# Mutating an antibody Fv against RNA polymerase subunit P

The starting design was an antibody Fv directed at DNA-directed RNA polymerase subunit P. All structures and binding outcomes here were predicted by modelling, and none was measured.

Target: MMSKILKPETAAEPKGYKGFLYIKCRKCGEVHAFCTRERINGSICPCCGARTFFTEPLKVMRIYCECGLYTRYMTNLKEEMFDANCINCGSLVAVKYNSRKNRYETIRE

Starting design: VH: QVQLQQPGTELVNPGASLKMSCKTSGYTFTIWFMHWVKQTPGQGLEWIGAIYPKKGITSYSQKFKGKATLTTDTSSSTAYMQLSSLTSEDSAVYYCARIQFNSLAYWGQGTSVTVSS VL: QIVLTQSPSSLAVSVGEKVTLSCKSSQSLSEFGNGNMFLAWYQQKSGRSPKLLLHWAFYRFSGVPDRFTGSGSGTDFTLTISSVKAEDLAVYYCQQNYGKRYTFGGGTKLEIK

Predicted complex (target, then binder):
């Protein structure tokens, strides 16, 4: 079942996102990561209950973890660098925005 | 092959502190979050907190802040939980559990803590 | 803030019967469809530690028999045992970990007649 879509300021990109999402709540600032099998244009924050609508195109975030798992998220984060949790082991994986490719990449040593 | 070993029982006096261990084997200890769970008869399972050994980063349930302290010793691949200022309400079974895909996939056998009156 | 309510609190069935156990979340996520992410089910036999059965609502953990299946979305999730065996005597818990919050339901005790 597809959730209701709010339209007037939706970017020209896809009609919603599915799969792994890494979303910072617009109200409380807490980050929540989840997976959806339906395309959605927003999420409900599990910490405060507020809605965060995806009014700008989400960025790809590619996480390569030492545990061996590769995960591709869509994220609304804007920070240049941060640590993201691996969904398999919970490990903190450093990512940095690559402006040339318009996505976050895992920082490797 | 992943194994989490906990002591079976601990008998402690009210007001004391207790540090219990969770010795691990079969995986790379430093890069997996370790979680702790309390179980009381009739009240079921309660999440206490988690620790990331490589950086010592901890997260606690609000209920257990000030009660539980999570640490690790990476040289022995052992996680620890210390409970402070014990009361009879702390009598419970305490589990360590290793996460996988955001679920508690591997569990220790539990430490049964009895706080005597 | 998420509360998981399991029902029934207990039930008794005969070997071979189908059972359905309910887990309801206090927070509705049906508008965006993200309510089933990171929901897990555990089995705990008397005197033993919990054992992971299902994660991500539907996916069996390694070694779990296929008679155990999960379903649901939004706020309503179920665990189904298609043909109960005597060894399924246990308490069953659901767990949700939205936003780094790890909460368990109160459990359902399954007894075998």
């Amino acid at each position: 079942m597809m959730s209701k879509i709010l339209k007037p300021e939706t970017a020209a990109e896809p009609k919603g996102y599915k799969g792994f999402l890494y979303i910072k709540c617009r109200k409380c600032g807490e980050v929540h990561a989840f997976c959806t099998r339906e395309r959605i244009n927003g999420s409900i924050c599990p910490c405060c209950g507020a809605r965060t609508f995806f009014t700008e195109p989400l960025k790809v975030m590619r996480i390569y973890c030492e545990c061996g798992l590769y995960t591709r998220y869509m994220t609304n984060l804007k920070e240049e660098m941060f640590d993201a949790n691996c969904i398999n082991c919970g490990s903190l994986v450093a990512v940095k925005y690559n402006s040339r490719k318009n996505r976050y990449e895992t920082i490797r040593e | 092959q992943v194994q989490l070993q906990q002591p079976g029982t601990e008998l402690v006096n009210p007001g004391a502190s207790l540090k219990m261990s969770c010795k691990t084997s079969g995986y790379t200890f430093t890069i997996w979050f370790m979680h702790w769970v309390k179980q009381t008869p009739g009240q079921g399972l309660e999440w206490i907190g988690a620790i990331y050994p490589k950086k010592g980063i901890t997260s606690y349930s609000q209920k257990f802040k000030g009660k539980a302290t999570l640490t690790t010793d990476t040289s022995s691949s052992t996680a620890y939980m210390q409970l402070s200022s014990l009361t009879s309400e702390d009598s419970a079974v305490y589990y360590c559990a290793r996460i996988q895909f955001n679920s508690l996939a591997y569990w220790g056998q539990g430490t049964s803590v009895t706080v005597s009156s | 803030q998420i509360v998981l309510t399991q029902s029934p609190s207990s039930l008794a069935v005969s070997v071979g019967e189908k059972v359905t156990l309910s887990c309801k979340s206090s927070q509705s996520l049906s508008e965006f469809g993200n309510g089933n992410m990171f929901l897990a089910w555990y089995q705990q036999k008397s005197g033993r530690s919990p054992k992971l059965l299902l994660h991500w609502a539907f996916y069996r953990f390694s070694g779990v028999p296929d008679r155990f299946t999960g379903s649901g979305s939004g706020t309503d999730f179920t665990l189904t045992i298609s043909s109960v065996k005597a060894e399924d005597l246990a308490v069953y818990y659901c767990q949700q970990n939205y936003g780094k919050r790890y909460t368990f339901g109160g459990g359902t005790k399954l007894e075998i007649k």

Numbering runs sequentially along each chain, not by an antibody scheme.

VH sat over target E66–L69 and I87–L92, making backbone hydrogen bonds to target I87, N88 and C89, with salt bridges to E66 and D83. VL covered target F20, A33–R37 and the stretch around I44, largely through CDR-L1.

## Round 1

VL L29I+E31H+N34L changed CDR-L1, where L29 rested on target I44, E31 formed a salt bridge with target R51, and N34 had no steady contact. According to the prediction, the variant bound worse than the parent sequence, here the starting design. It could not be placed reliably on the target, leaving the cause unclear.

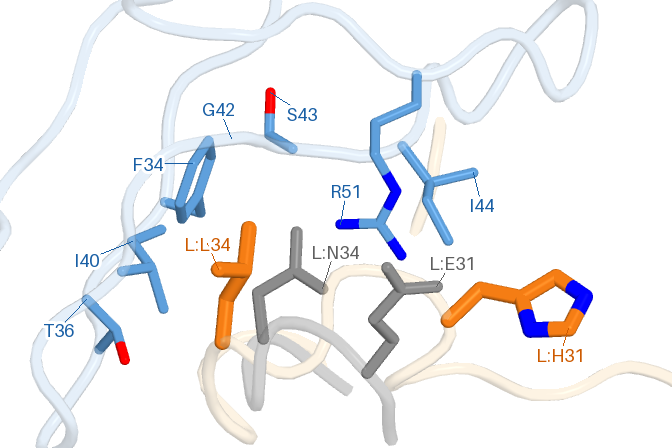
VL N34L and E31H near target F34, I44 and R51, with old side chains gray, new ones orange and target residues blue. Dashes in these pictures mark polar contacts in a single prediction; the description keeps to bonds found in a majority of the models.

## Round 2

VH K55A was combined with VL G33K+M37F. K55 (CDR-H2) paired with target D83, while in CDR-L1 G33 grazed target T36 and E38 and M37 lay against target F20, F34 and C35. Benchmarked against the parent sequence, the variant ranked far lower for predicted binding. No dependable pose emerged. Losing a charge pair, stiffening the loop or crowding the M37 site could each have contributed.

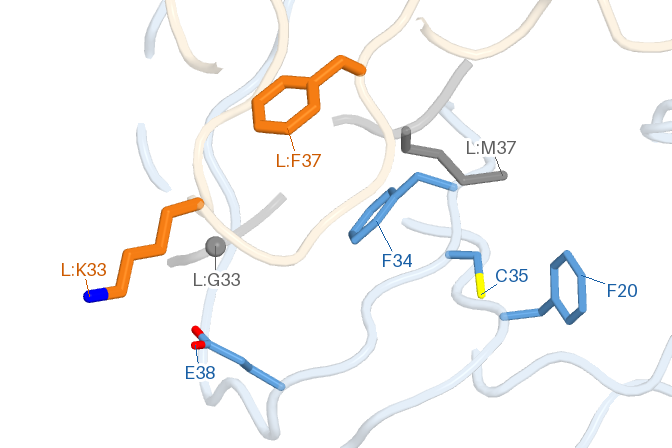
VL M37F and G33K beside target F20, F34, C35 and E38.

## Round 3

VL F32N+F58L+K100L touched all three light-chain loops. F32 covered target I40, G42–I44, R51 and F53, F58 leaned on target R37, and K100 had no steady partner. Following these mutations, the modelled complex was much less stable. Its geometry was uncertain; removing aromatic surface was a plausible cost, though no mutation was isolated.

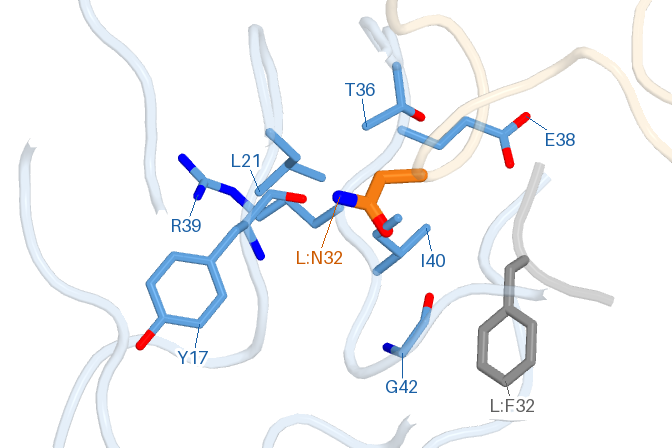
VL F32N, with the variant overlaid on the earlier pose, near target T36, E38, I40 and G42.

## Round 4

VL N34L was tested alone, at a CDR-L1 position without steady target contact. The model expected binding to fall. With no reliable pose, contacts offered no explanation, but a polar amide may suit this loop better than a hydrophobic branch. This mutation could also account for the loss in round 1.

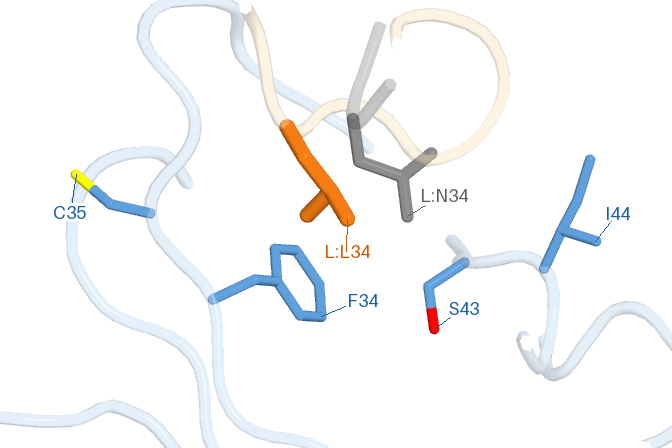
VL N34L near target F34, C35, S43 and I44.

## Round 5

VL F38Y+F58L+Y98F altered aromatics that met target A33 and F34 (F38, CDR-L1), R37 (F58, CDR-L2) and P46 (Y98, CDR-L3). The computed result was much weaker binding. The variant found no convincing placement, so the effects of adding a hydroxyl, removing another and losing a ring could not be separated.

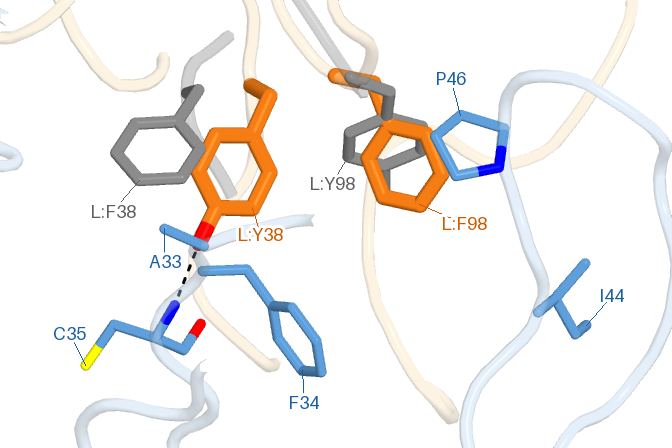
VL F38Y and Y98F beside target A33, F34 and P46.

## Round 6

VH N102Q was combined with VL E31H+G35I. N102 (CDR-H3) shared a backbone hydrogen bond with target I87, E31 paired with target R51, and G35 (CDR-L1) had no steady contact. According to the prediction, the variant bound better than the parent sequence, and it became the new parent.

Q102 lay against target I87 and hydrogen-bonded to the target A33 backbone. H31 traded the salt bridge for contact with target S43 and I44, while I35 had no steady partner. Elsewhere, VH Y52 and Q100 gained hydrogen bonds to the target L92 backbone and N88, respectively, and VH F101 left target L69. Glutamine's reach may have helped, but the mutations shared the credit.

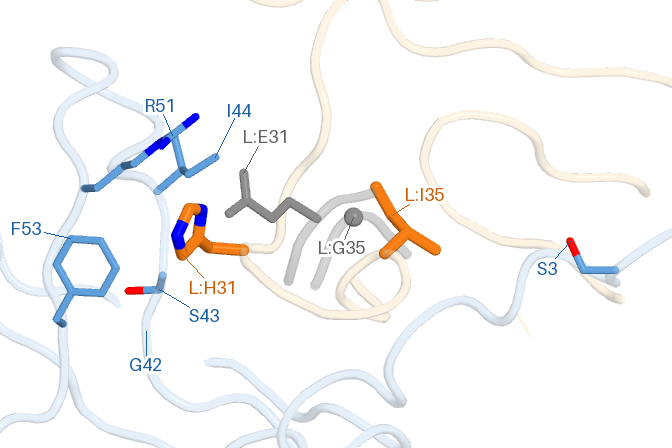
VL E31H and G35I near target S43, I44 and R51.

## Round 7

VH F101N replaced a CDR-H3 ring that rested on target N88 while its backbone hydrogen-bonded to that residue's backbone. Benchmarked against the parent sequence, it ranked far lower for predicted binding. No trustworthy pose remained. Asparagine can make the same backbone bond, so the ring itself probably helped seat the loop.

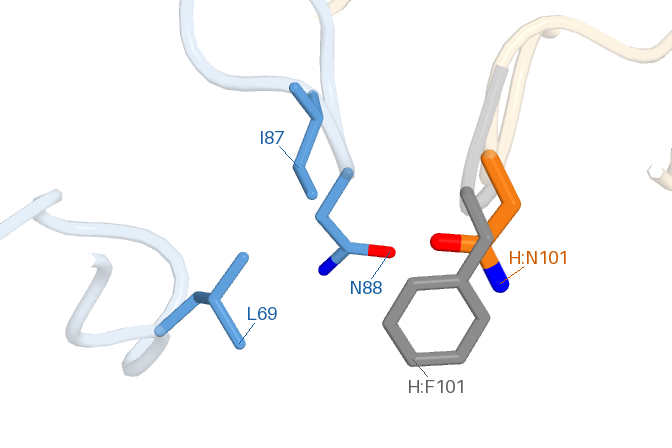
VH F101N beside target L69, I87 and N88.

## Round 8

VH Y52E+K55H was combined with VL F32R. In CDR-H2, Y52 lay on and hydrogen-bonded to target S91 and L92, and K55 paired with target D83; F32 touched target F53. Following these mutations, the modelled complex was less stable.

E52 and H55 had no steady contacts, R32 only brushed target T36 and E38, and VH Q102 lost its bond to target A33. CDR-H2 probably suffered, since glutamate lacks tyrosine's flat face and histidine is shorter than lysine and mostly uncharged.

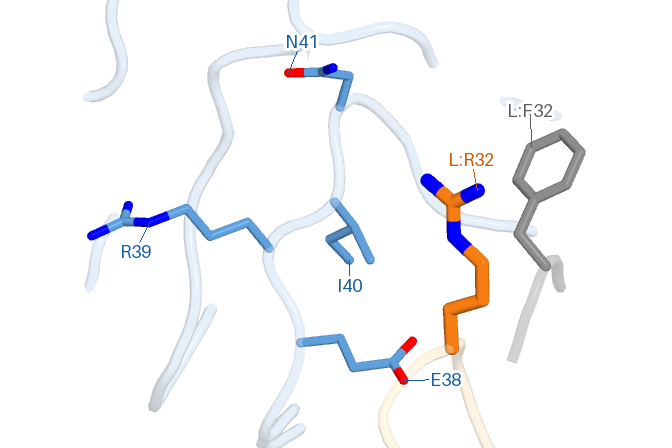
VL F32R, with the old binder overlaid on the new pose, near target E38, R39, I40 and N41.

## Round 9

VH Q102N restored the original residue where glutamine touched target I87 and bonded to the target A33 backbone. For this reversion, the model expected binding to fall sharply. The variant could not be positioned with confidence. Both residues carry an amide, so the extra methylene apparently mattered in this background.

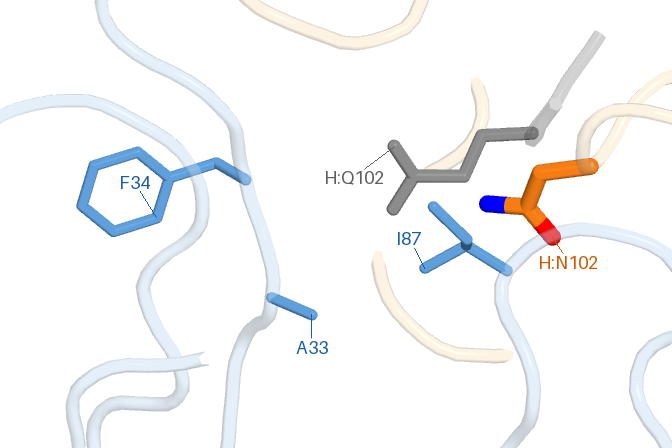
VH Q102N beside target A33, F34 and I87.

## Round 10

VH Y52H+F101W was combined with VL F58L, changing the rings that met target S91 and L92, N88, and R37, respectively. The computed result was much weaker binding. No reliable pose emerged. Keeping aromatic character at the VH sites was not enough, although F58L might have been responsible.

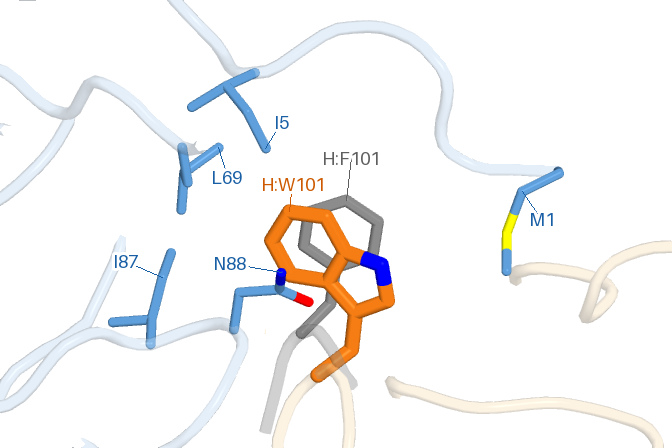
VH F101W near target L69, I87 and N88.

## Round 11

VH F33I changed a CDR-H1 residue that rested on target G90 and shared a backbone hydrogen bond with target C89. According to the prediction, the variant bound better than the parent sequence, and it was carried forward.

I33 kept both interactions. VH F101 gained contact with target L69 and I87, and VL M37 with target F34. VH Q100 and Q102 lost their hydrogen bonds to target N88 and A33, and VL F32 left target F53. The smaller, β-branched side chain may have supported the backbone pairing while letting neighbouring hydrophobic groups settle.

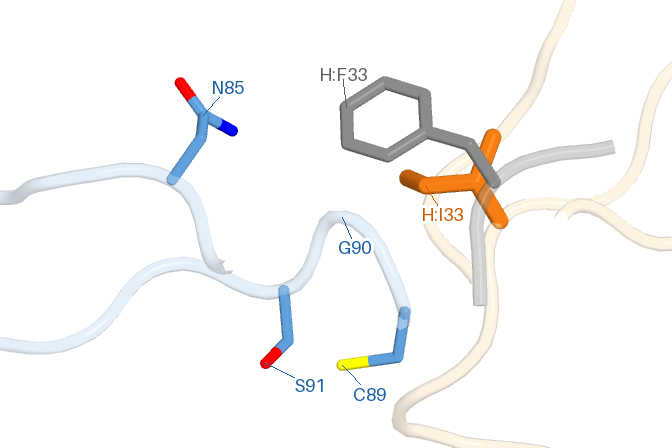
VH F33I beside target C89, G90 and S91.

## Round 12

VH Y52L+Q100A was combined with VL F32M. Y52 covered target S91 and L92 and bonded to the L92 backbone, Q100 grazed target N88, and F32 only skimmed the surface around target I44. Benchmarked against the parent sequence, the variant ranked lower for predicted binding.

L52 retained only target S91, and A100 still grazed N88. M32 settled against target G42, I44, R51 and F53, but the loss of tyrosine's ring and hydroxyl may have outweighed that gain.

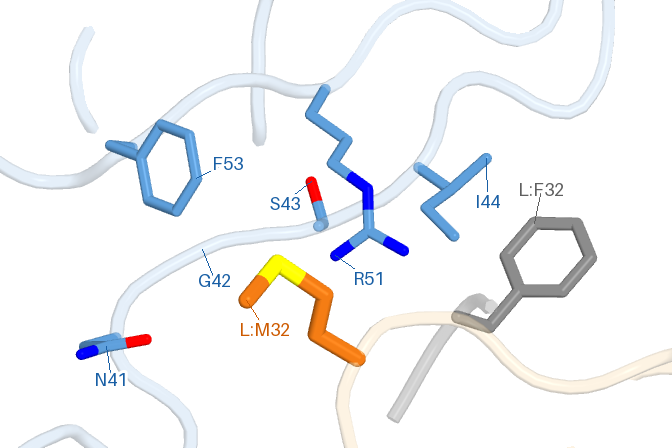
VL F32M, with the old binder overlaid on the new pose, near target G42, I44, R51 and F53.

## Round 13

VH A105G was combined with VL L29I+N34Q. A105 (CDR-H3) and L29 had no steady contacts in this parent, and N34 brushed target R37. Following these mutations, the modelled complex was more stable, and the variant became the parent sequence.

Q34 lay against target F34, while G105 and I29 made no steady contact. VL G33 gained a backbone bond to target R37, and VH Q100 and F101 gained hydrogen bonds to target N88. VH F101 left target I87 and VL F38 left target F34. Unlike leucine, glutamine added reach while staying polar, which may have helped, though indirect effects of the other mutations were also possible.

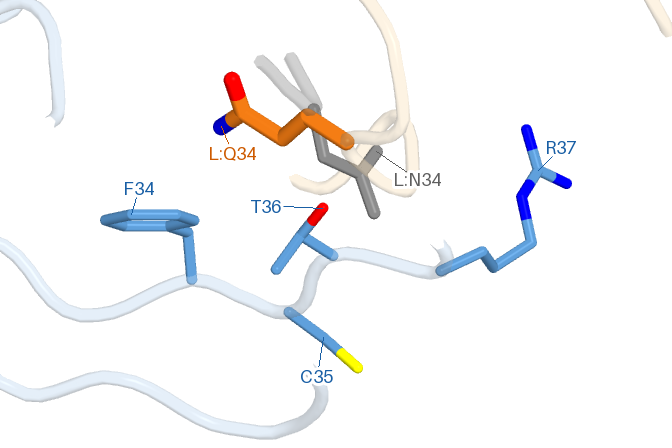
VL N34Q beside target F34, C35, T36 and R37.

## Round 14

VH Y52W enlarged the ring that covered target S91 and L92 and bonded to the L92 backbone. The model expected binding to fall.

W52 still touched both residues but hydrogen-bonded to S91 instead. VH I31 also gained a bond to target S91, while VH K55 lost target D83 and VL M37 lost target I87. The bulkier indole probably shifted the fit, and it lacked the hydroxyl suited to reaching L92.

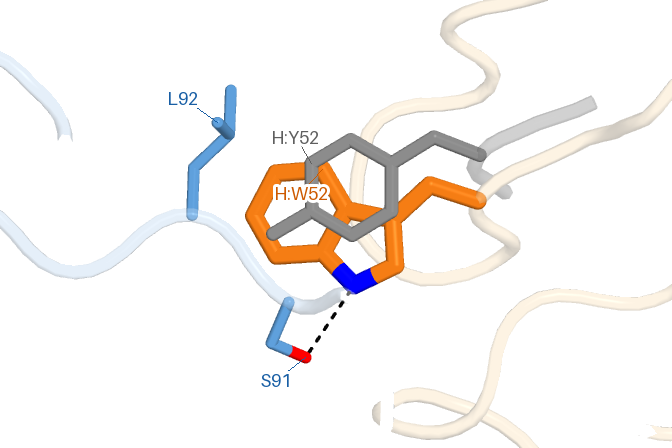
VH Y52W beside target S91 and L92.

## Round 15

VH I99L was combined with VL I35L+M37R. I99 (CDR-H3) rested on target C89. I35 now lay against target C35 and R37, with a backbone bond to C35, and M37 contacted target F20, F34, C35 and I87. The computed result was much weaker binding.

Both leucines merely grazed the target, the new arginine had no steady contact, and VH F101 lost target L69 and a bond to N88. A charge facing a hydrophobic patch was a likely cost, possibly compounded by the loss of β-branching.

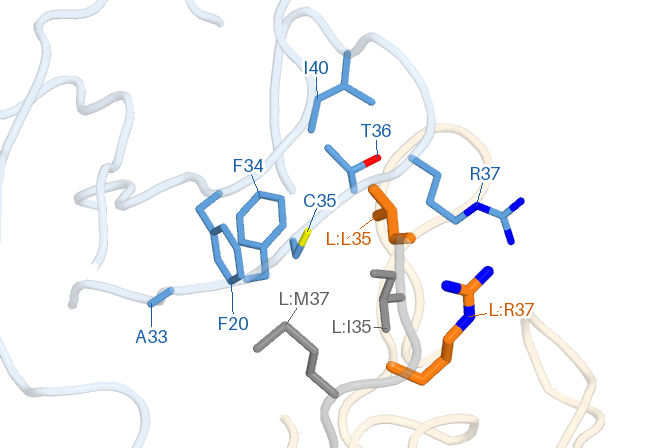
VL M37R and I35L near target F20, F34, C35 and R37.

## What the target wants from a binder

The best design came from round 13 and carried VH F33I+N102Q+A105G and VL L29I+E31H+N34Q+G35I. Its predicted binding was far better than the starting design's, with a confidently modelled interface.

Final design: VH: QVQLQQPGTELVNPGASLKMSCKTSGYTFTIWIMHWVKQTPGQGLEWIGAIYPKKGITSYSQKFKGKATLTTDTSSSTAYMQLSSLTSEDSAVYYCARIQFQSLGYWGQGTSVTVSS VL: QIVLTQSPSSLAVSVGEKVTLSCKSSQSISHFGQINMFLAWYQQKSGRSPKLLLHWAFYRFSGVPDRFTGSGSGTDFTLTISSVKAEDLAVYYCQQNYGKRYTFGGGTKLEIK

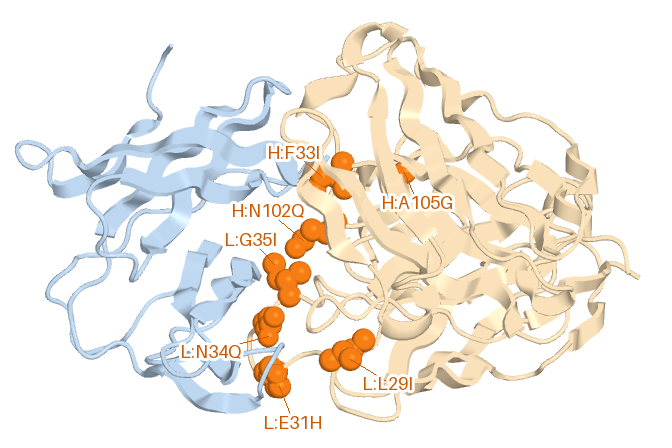
The final complex, with the target pale blue, the binder pale orange and the mutated side chains as orange spheres.

Along target I87–C89, the predictions favored backbone pairing supported by well-fitted side chains: isoleucine at VH 33, phenylalanine at VH 101 and glutamine at VH 102. Beside these, they favored tyrosine at VH 52 for target S91 and L92. Each was backed by a single-mutation comparison.

Evidence elsewhere came from combined mutations. It favored lysine at VH 55 opposite target D83, isoleucine at VH 99 against target C89, and flexible, nonpolar methionine at VL 37 against target F20, F34, C35 and I87. Along target F34–R37, the preferred CDR-L1 offered glutamine at VL 34, isoleucine at VL 35 and backbone hydrogen bonds, while the VL E31 salt bridge was dispensable.

The predictions argued against leucine at VL 34, asparagine at VH 101, shortening VH Q102 and enlarging VH Y52. Less directly, they disfavored other replacements of VH Y52, a charge at VL 37, and VL F58L, which appeared only in combinations that fared far worse.